# Reading the interface between a nanobody and a methyltransferase

The starting design is a nanobody that sets all three of its binding loops, the CDRs, against a type 11 methyltransferase from Actinomycetes. Every structure and binding effect described here is predicted by computation, not measured in an experiment.

Target sequence: MDMDPRVRRRYEVYDEDQRLRRPGLGDLVRLRTWDIFDRYVPTGVRVADIGGGPGIHADRLARGDREVLLFDPMPGHVEIARGRGTFQAEIAEARQVPLDDASVDVVLLMGPLYHLVEPEDRLAALREAARVLRPGGLILAEIITRYAWVMDATGKGLLGEPGTWDDFDWIARTGVSKDPDQVVDGSFFAYFHRPEELRAELTQAGFEDVELLAVEGFAGLFGDLAERMREPGDLLRALRITEAEPSMLGASAHVLGLARSCPNPASR

Starting design: QLQLVESGGGLVQAGGSMRLSCAASGSFSGFVTGWHRQAPGKQRELVAAILVRLNEYDDSVKGRFTISRDNTKNTVYLQMNSLKVEDTAVYYCARTHVFAPDEYYWGQGTQVTVSS

Residues are numbered sequentially along each chain, not by an antibody scheme, and mutations always refer to the binder. In CDR3, F99 sits among target I144, A148, W149, D152 and H254, while H97 lies against target W149 and F188. CDR1 reaches the same F188 through F31. CDR2 covers target K156 and L158, and binder R53 and R69 form salt bridges with target E161. Each step alters the incumbent, the best design so far.

## The loops around target W149 and L158

Step 1 combines S29R, L54K and H97F. Binder S29 grazes target W149, L54 rests on target K156 and L158, and H97 meets target W149 and F188. The variant ranks lower, so the starting design stays. It has no reliable modelled placement to explain why. One possibility is that lysine at 54 replaces a nonpolar contact with a positive charge uncomfortably near target K156.

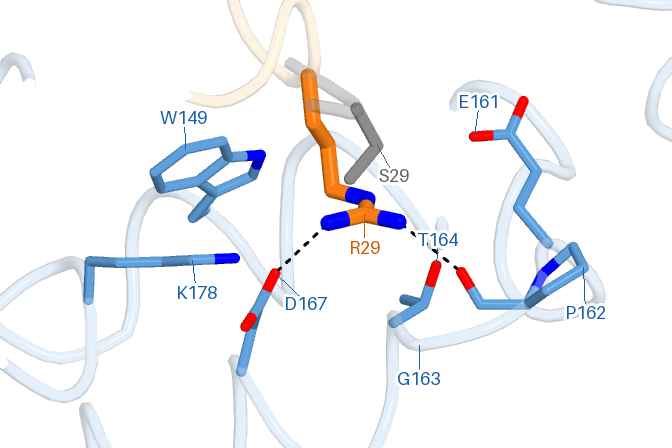
The S29R site near target W149, T164 and D167, with the old side chain in gray, the new one in orange and target residues in blue. Throughout, dashed lines are the polar contacts of just the one model drawn; some don't hold up in repeat predictions, and the text doesn't count them.

Step 2 makes G30M, L51F and N55T. Binder G30 only brushes target W149, L51 lies on target K156 and L158, and N55 has no consistent partner. This design is predicted to bind more tightly and becomes the incumbent. The nanobody shifts, with M30 against target W149, S177 and F192, F51 adding target W149, and T55 just reaching target L20. Methionine plausibly covers an aromatic surface that glycine leaves bare, although this step cannot divide the credit.

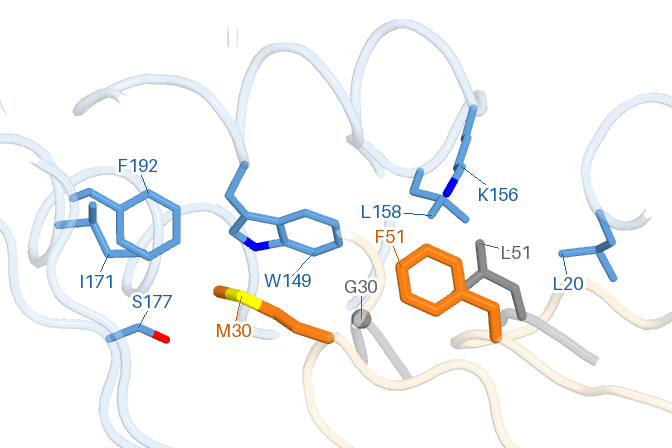
L51F and G30M, with target W149, K156, L158, S177 and F192.

Step 3 introduces V52I, R53L and Y105M. Binder V52 and R53 both touch target L158 and E161, with R53 supplying its salt bridge and a hydrogen bond to the backbone of target G157. Binder Y105 leans on target M74. The result is a far poorer predicted binder, with no dependable pose, and is set aside. Leucine can make neither of the arginine's polar interactions, which makes R53L a reasonable suspect.

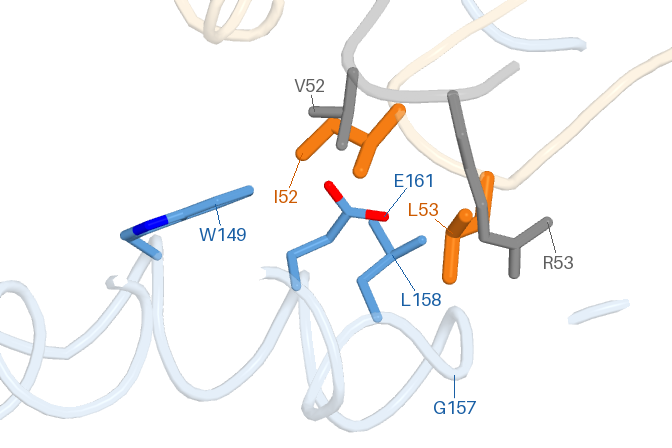
R53L and V52I beside target W149, G157, L158 and E161.

Step 4 tries F51I, L54K and E103G. Binder F51 spans target W149, K156 and L158, and L54 also touches that L158. Binder E103 contacts target H77 and hydrogen-bonds to target H115. The variant ranks far lower, and the incumbent stands. Its placement is uncertain, but it may lose CDR2 packing and a CDR3 hydrogen bond together.

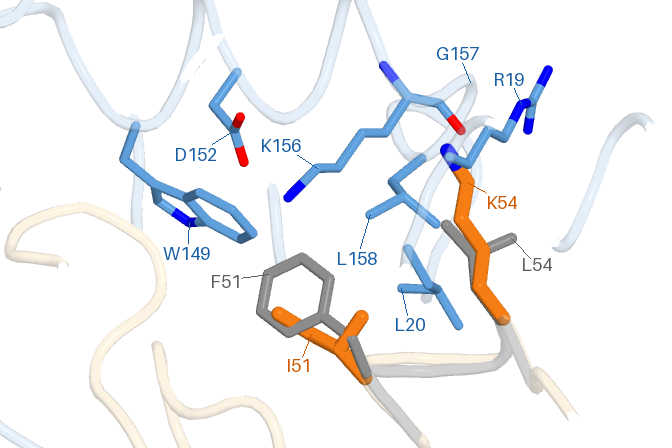
F51I and L54K, laid onto the earlier design's pose, near target L20, W149, K156 and L158.

Step 5 brings G26T, F51V and E56Q. Binder G26 skims target V184 and S187, F51 covers target W149, K156 and L158, and E56 touches target L20 near the like-charged target D17. This version is expected to be a much weaker binder and is dropped. No trustworthy pose emerges. Any relief from removing the charge may be outweighed by valine's short reach or by the loss of glycine's flexibility.

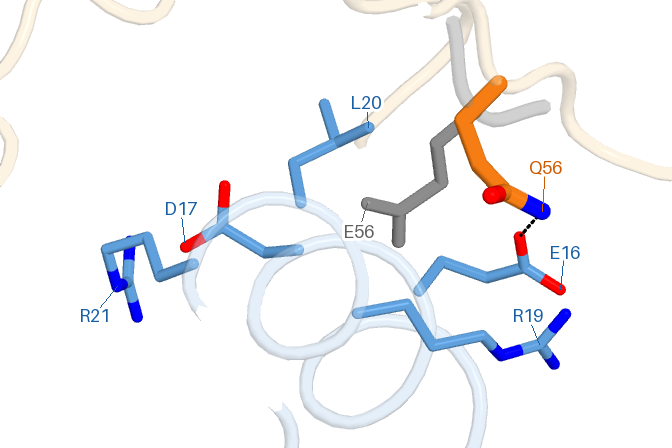
E56Q with target E16, D17, R19, L20 and R21.

Step 6 consists of M30L, E56D and V98P. Binder M30 contacts target W149, S177 and F192, E56 sits on target L20, and V98 lightly touches target D152 and K156. The modelled interface deteriorates, so the incumbent remains. In a shifted pose, L30 keeps only target W149, which P98 also meets, while D56 grazes target R19 and L20. Branched leucine may be unable to follow the surface as far as methionine does, though proline could also strain CDR3.

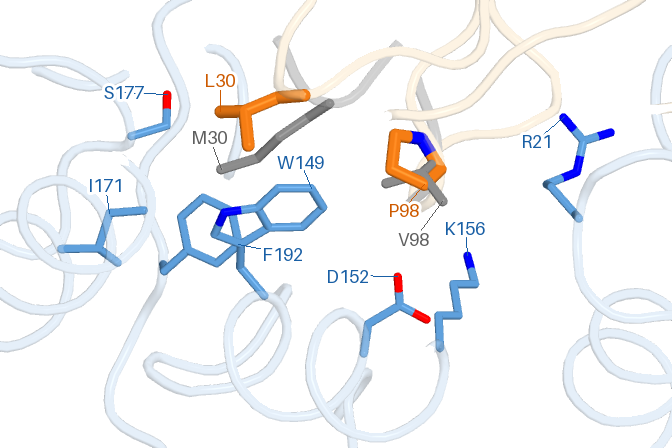
M30L and V98P among target W149, D152, K156, S177 and F192.

Step 7 makes F31Y, F51I and R53K. Binder F31 rests on target F188, F51 on target W149, K156 and L158, and R53 links target G157 and E161. The design is predicted to bind more weakly and is not kept. As the nanobody moves, Y31 retains target F188, but I51 trades the ring's partners for target L20. Binder K53 preserves the backbone hydrogen bond yet loses the salt bridge. Arginine's broad, branched tip probably engages both partners more readily than lysine's single amine.

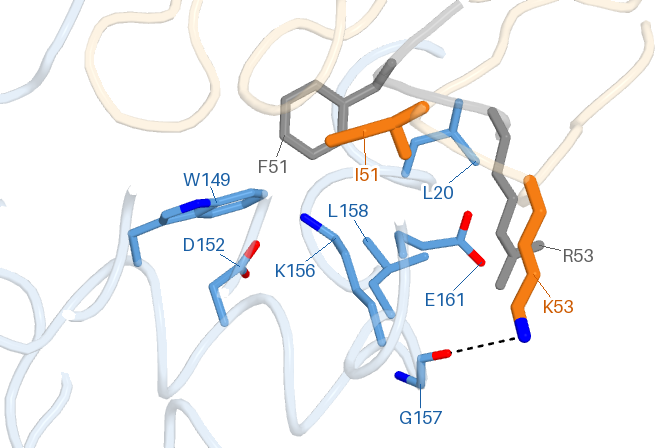
F51I and R53K near target L20, W149, G157, L158 and E161.

## CDR3 and the pocket at target H254

Step 8 combines Y57H, F99N and Y104F. Binder Y57 has no lasting contact, while the backbone of Y104 hydrogen-bonds to target H77. Binder F99 nestles among target I144, A148, W149, D152, F192 and H254. The variant ranks far lower and is discarded. Although it cannot be placed with confidence, the likeliest cause is the exchange of a large ring for a small polar amide in a mostly nonpolar pocket.

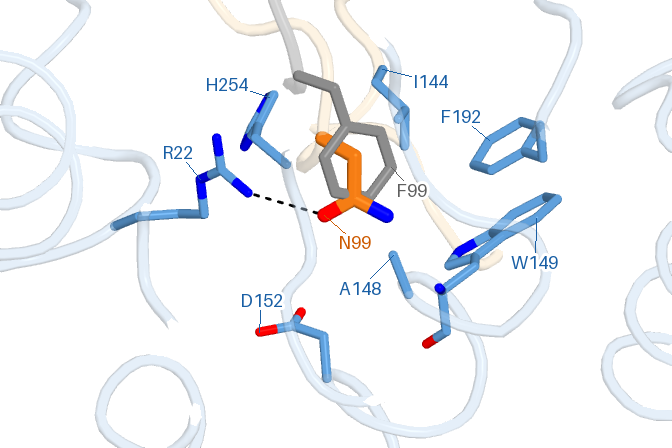
F99N surrounded by target I144, A148, W149, D152, F192 and H254.

## CDR2 packing and the edge of CDR3

Step 9 applies F51L alone, replacing the ring that touches target W149, K156 and L158. Predicted binding is essentially unchanged, and the incumbent keeps F51. Leucine contacts target L20 and K156, while binder V52 picks up target W149 and binder S29 hydrogen-bonds to target D167. These adjustments may compensate for the ring. The tie also suggests that the gain in step 2 owes more to G30M or N55T than to L51F.

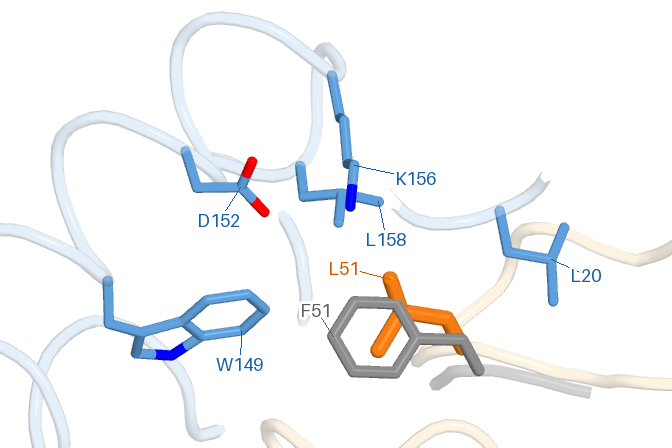
F51L with target L20, W149, K156 and L158.

Step 10, F51G, removes that same side chain from target W149, K156 and L158. The design is predicted to bind far more weakly, so F51 stays. No clear pose is available, but this mutation is isolated. Since leucine suffices and glycine does not, the position appears to need nonpolar bulk, and glycine may also loosen the loop.

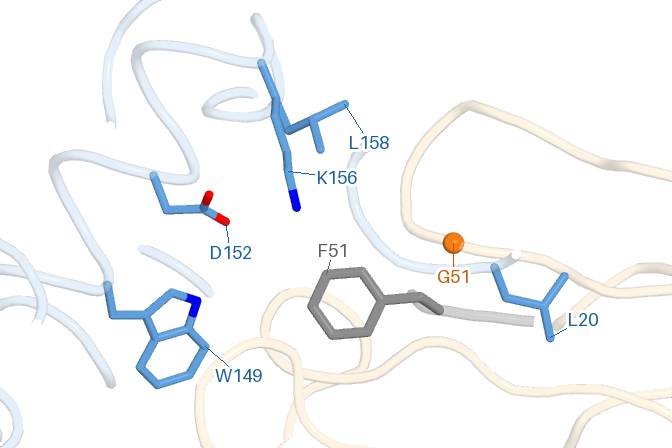
F51G beside target L20, W149, K156 and L158.

Step 11 is Y105F, which deletes the hydroxyl from a ring resting on target M74. It ranks about level with the incumbent, which retains Y105. Phenylalanine makes the same contact, suggesting that the hydroxyl contributes little.

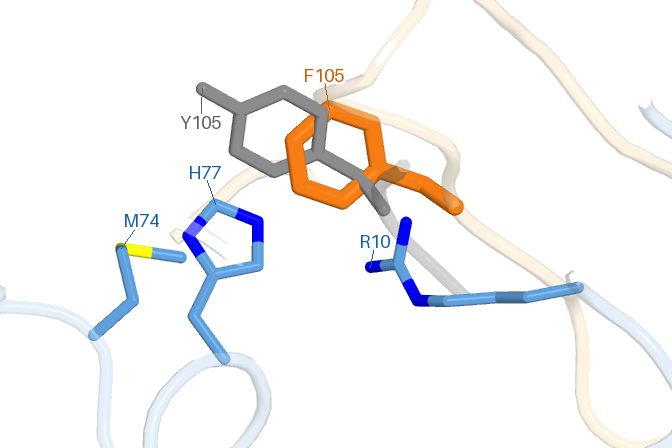
Y105F with target R10, M74 and H77.

Step 12 makes V52L, lengthening a side chain that touches target L158 and E161. The modelled interface improves, and this design becomes the incumbent. Binder L52 keeps both partners and adds target W149. The nanobody also resettles, gaining contacts with target R9, V13 and S187 while binder Y105 leaves target M74. The gain belongs to this one mutation, probably because leucine reaches the tryptophan's broad ring.

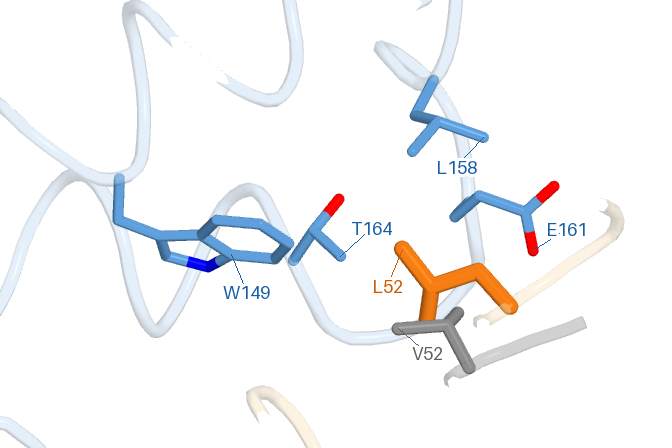
V52L among target W149, L158, E161 and T164.

## The surfaces at target F188 and L20

Step 13 joins E56D, H97F and Y104P. In the current incumbent, E56 touches target L20, H97 target F188, and Y104 target R10. The variant is expected to be a stronger binder, and all three mutations are carried forward. Binder F97 now fits against target Y114, I144, F188 and A190, while D56 stays on target L20 and P104 brushes target H77.

A nonpolar ring plausibly suits this hydrophobic cluster better than histidine, but no variant isolates it. H97F and E56D each appear in an earlier, lower-ranked combination, so a group's outcome is no verdict on its members.

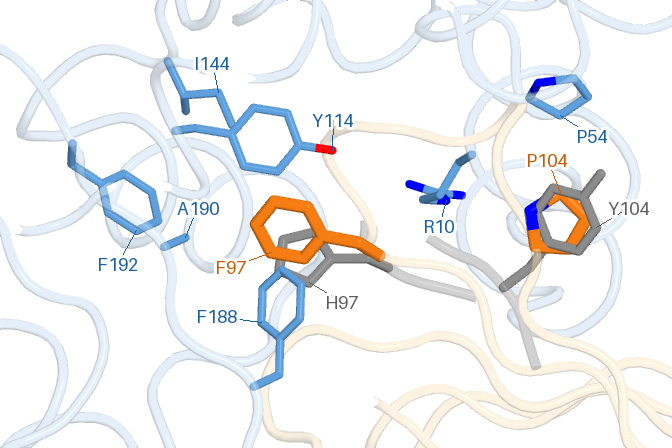
H97F and Y104P with target R10, Y114, I144, F188 and A190.

Step 14 tests D56Y at a residue lying on target L20. The ranking hardly moves, and D56 is retained. Tyrosine lies against target R19 and hydrogen-bonds to it, but binder S25 loses a hydrogen bond to target G186 and binder F51 leaves target K156. Gains and losses may roughly cancel.

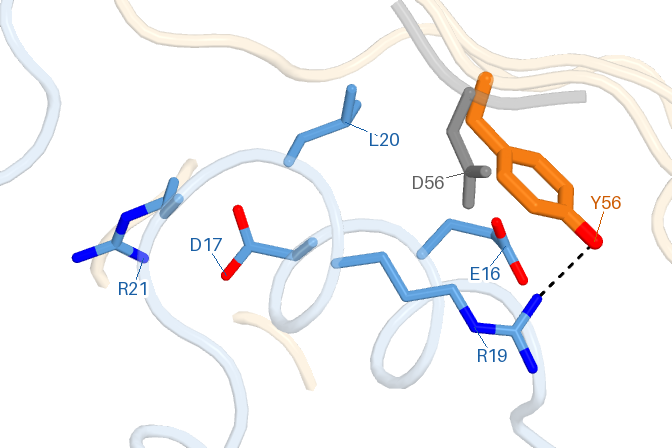
D56Y near target E16, D17, R19 and L20.

## The whole interface

The best design overall comes from step 13. It carries G30M, L51F, V52L, N55T, E56D, H97F and Y104P, ranks far higher than the start, and has a confidently predicted interface.

Final design: QLQLVESGGGLVQAGGSMRLSCAASGSFSMFVTGWHRQAPGKQRELVAAIFLRLTDYDDSVKGRFTISRDNTKNTVYLQMNSLKVEDTAVYYCARTFVFAPDEPYWGQGTQVTVSS

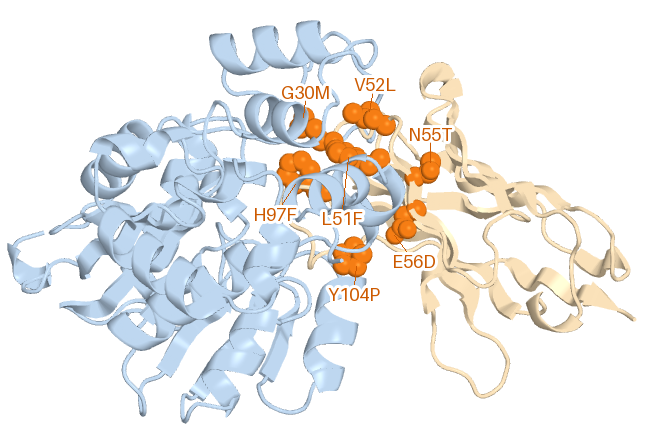
The final complex, with the target in pale blue, the binder in pale orange and side chains that differ from the start as orange spheres.

The predictions favor a binder that surrounds target W149 and its neighbors with sizeable nonpolar side chains. On the binder, that means a long, flexible methionine at 30, phenylalanine or leucine at 51, leucine at 52, and phenylalanines at 97 and 99. Arginine at 53 adds polar links to target G157 and E161. The evidence is direct for binder positions 51 and 52, while the rest is inferred from contacts and combined mutations.

There is latitude at binder position 56, where aspartate and tyrosine rank alike, and at 105, where the hydroxyl seems dispensable. The predictions argue clearly against glycine at 51. More tentatively, they disfavor valine or isoleucine there, lysine at 54, replacing the arginine at 53, and putting a small polar residue in place of the ring at 99.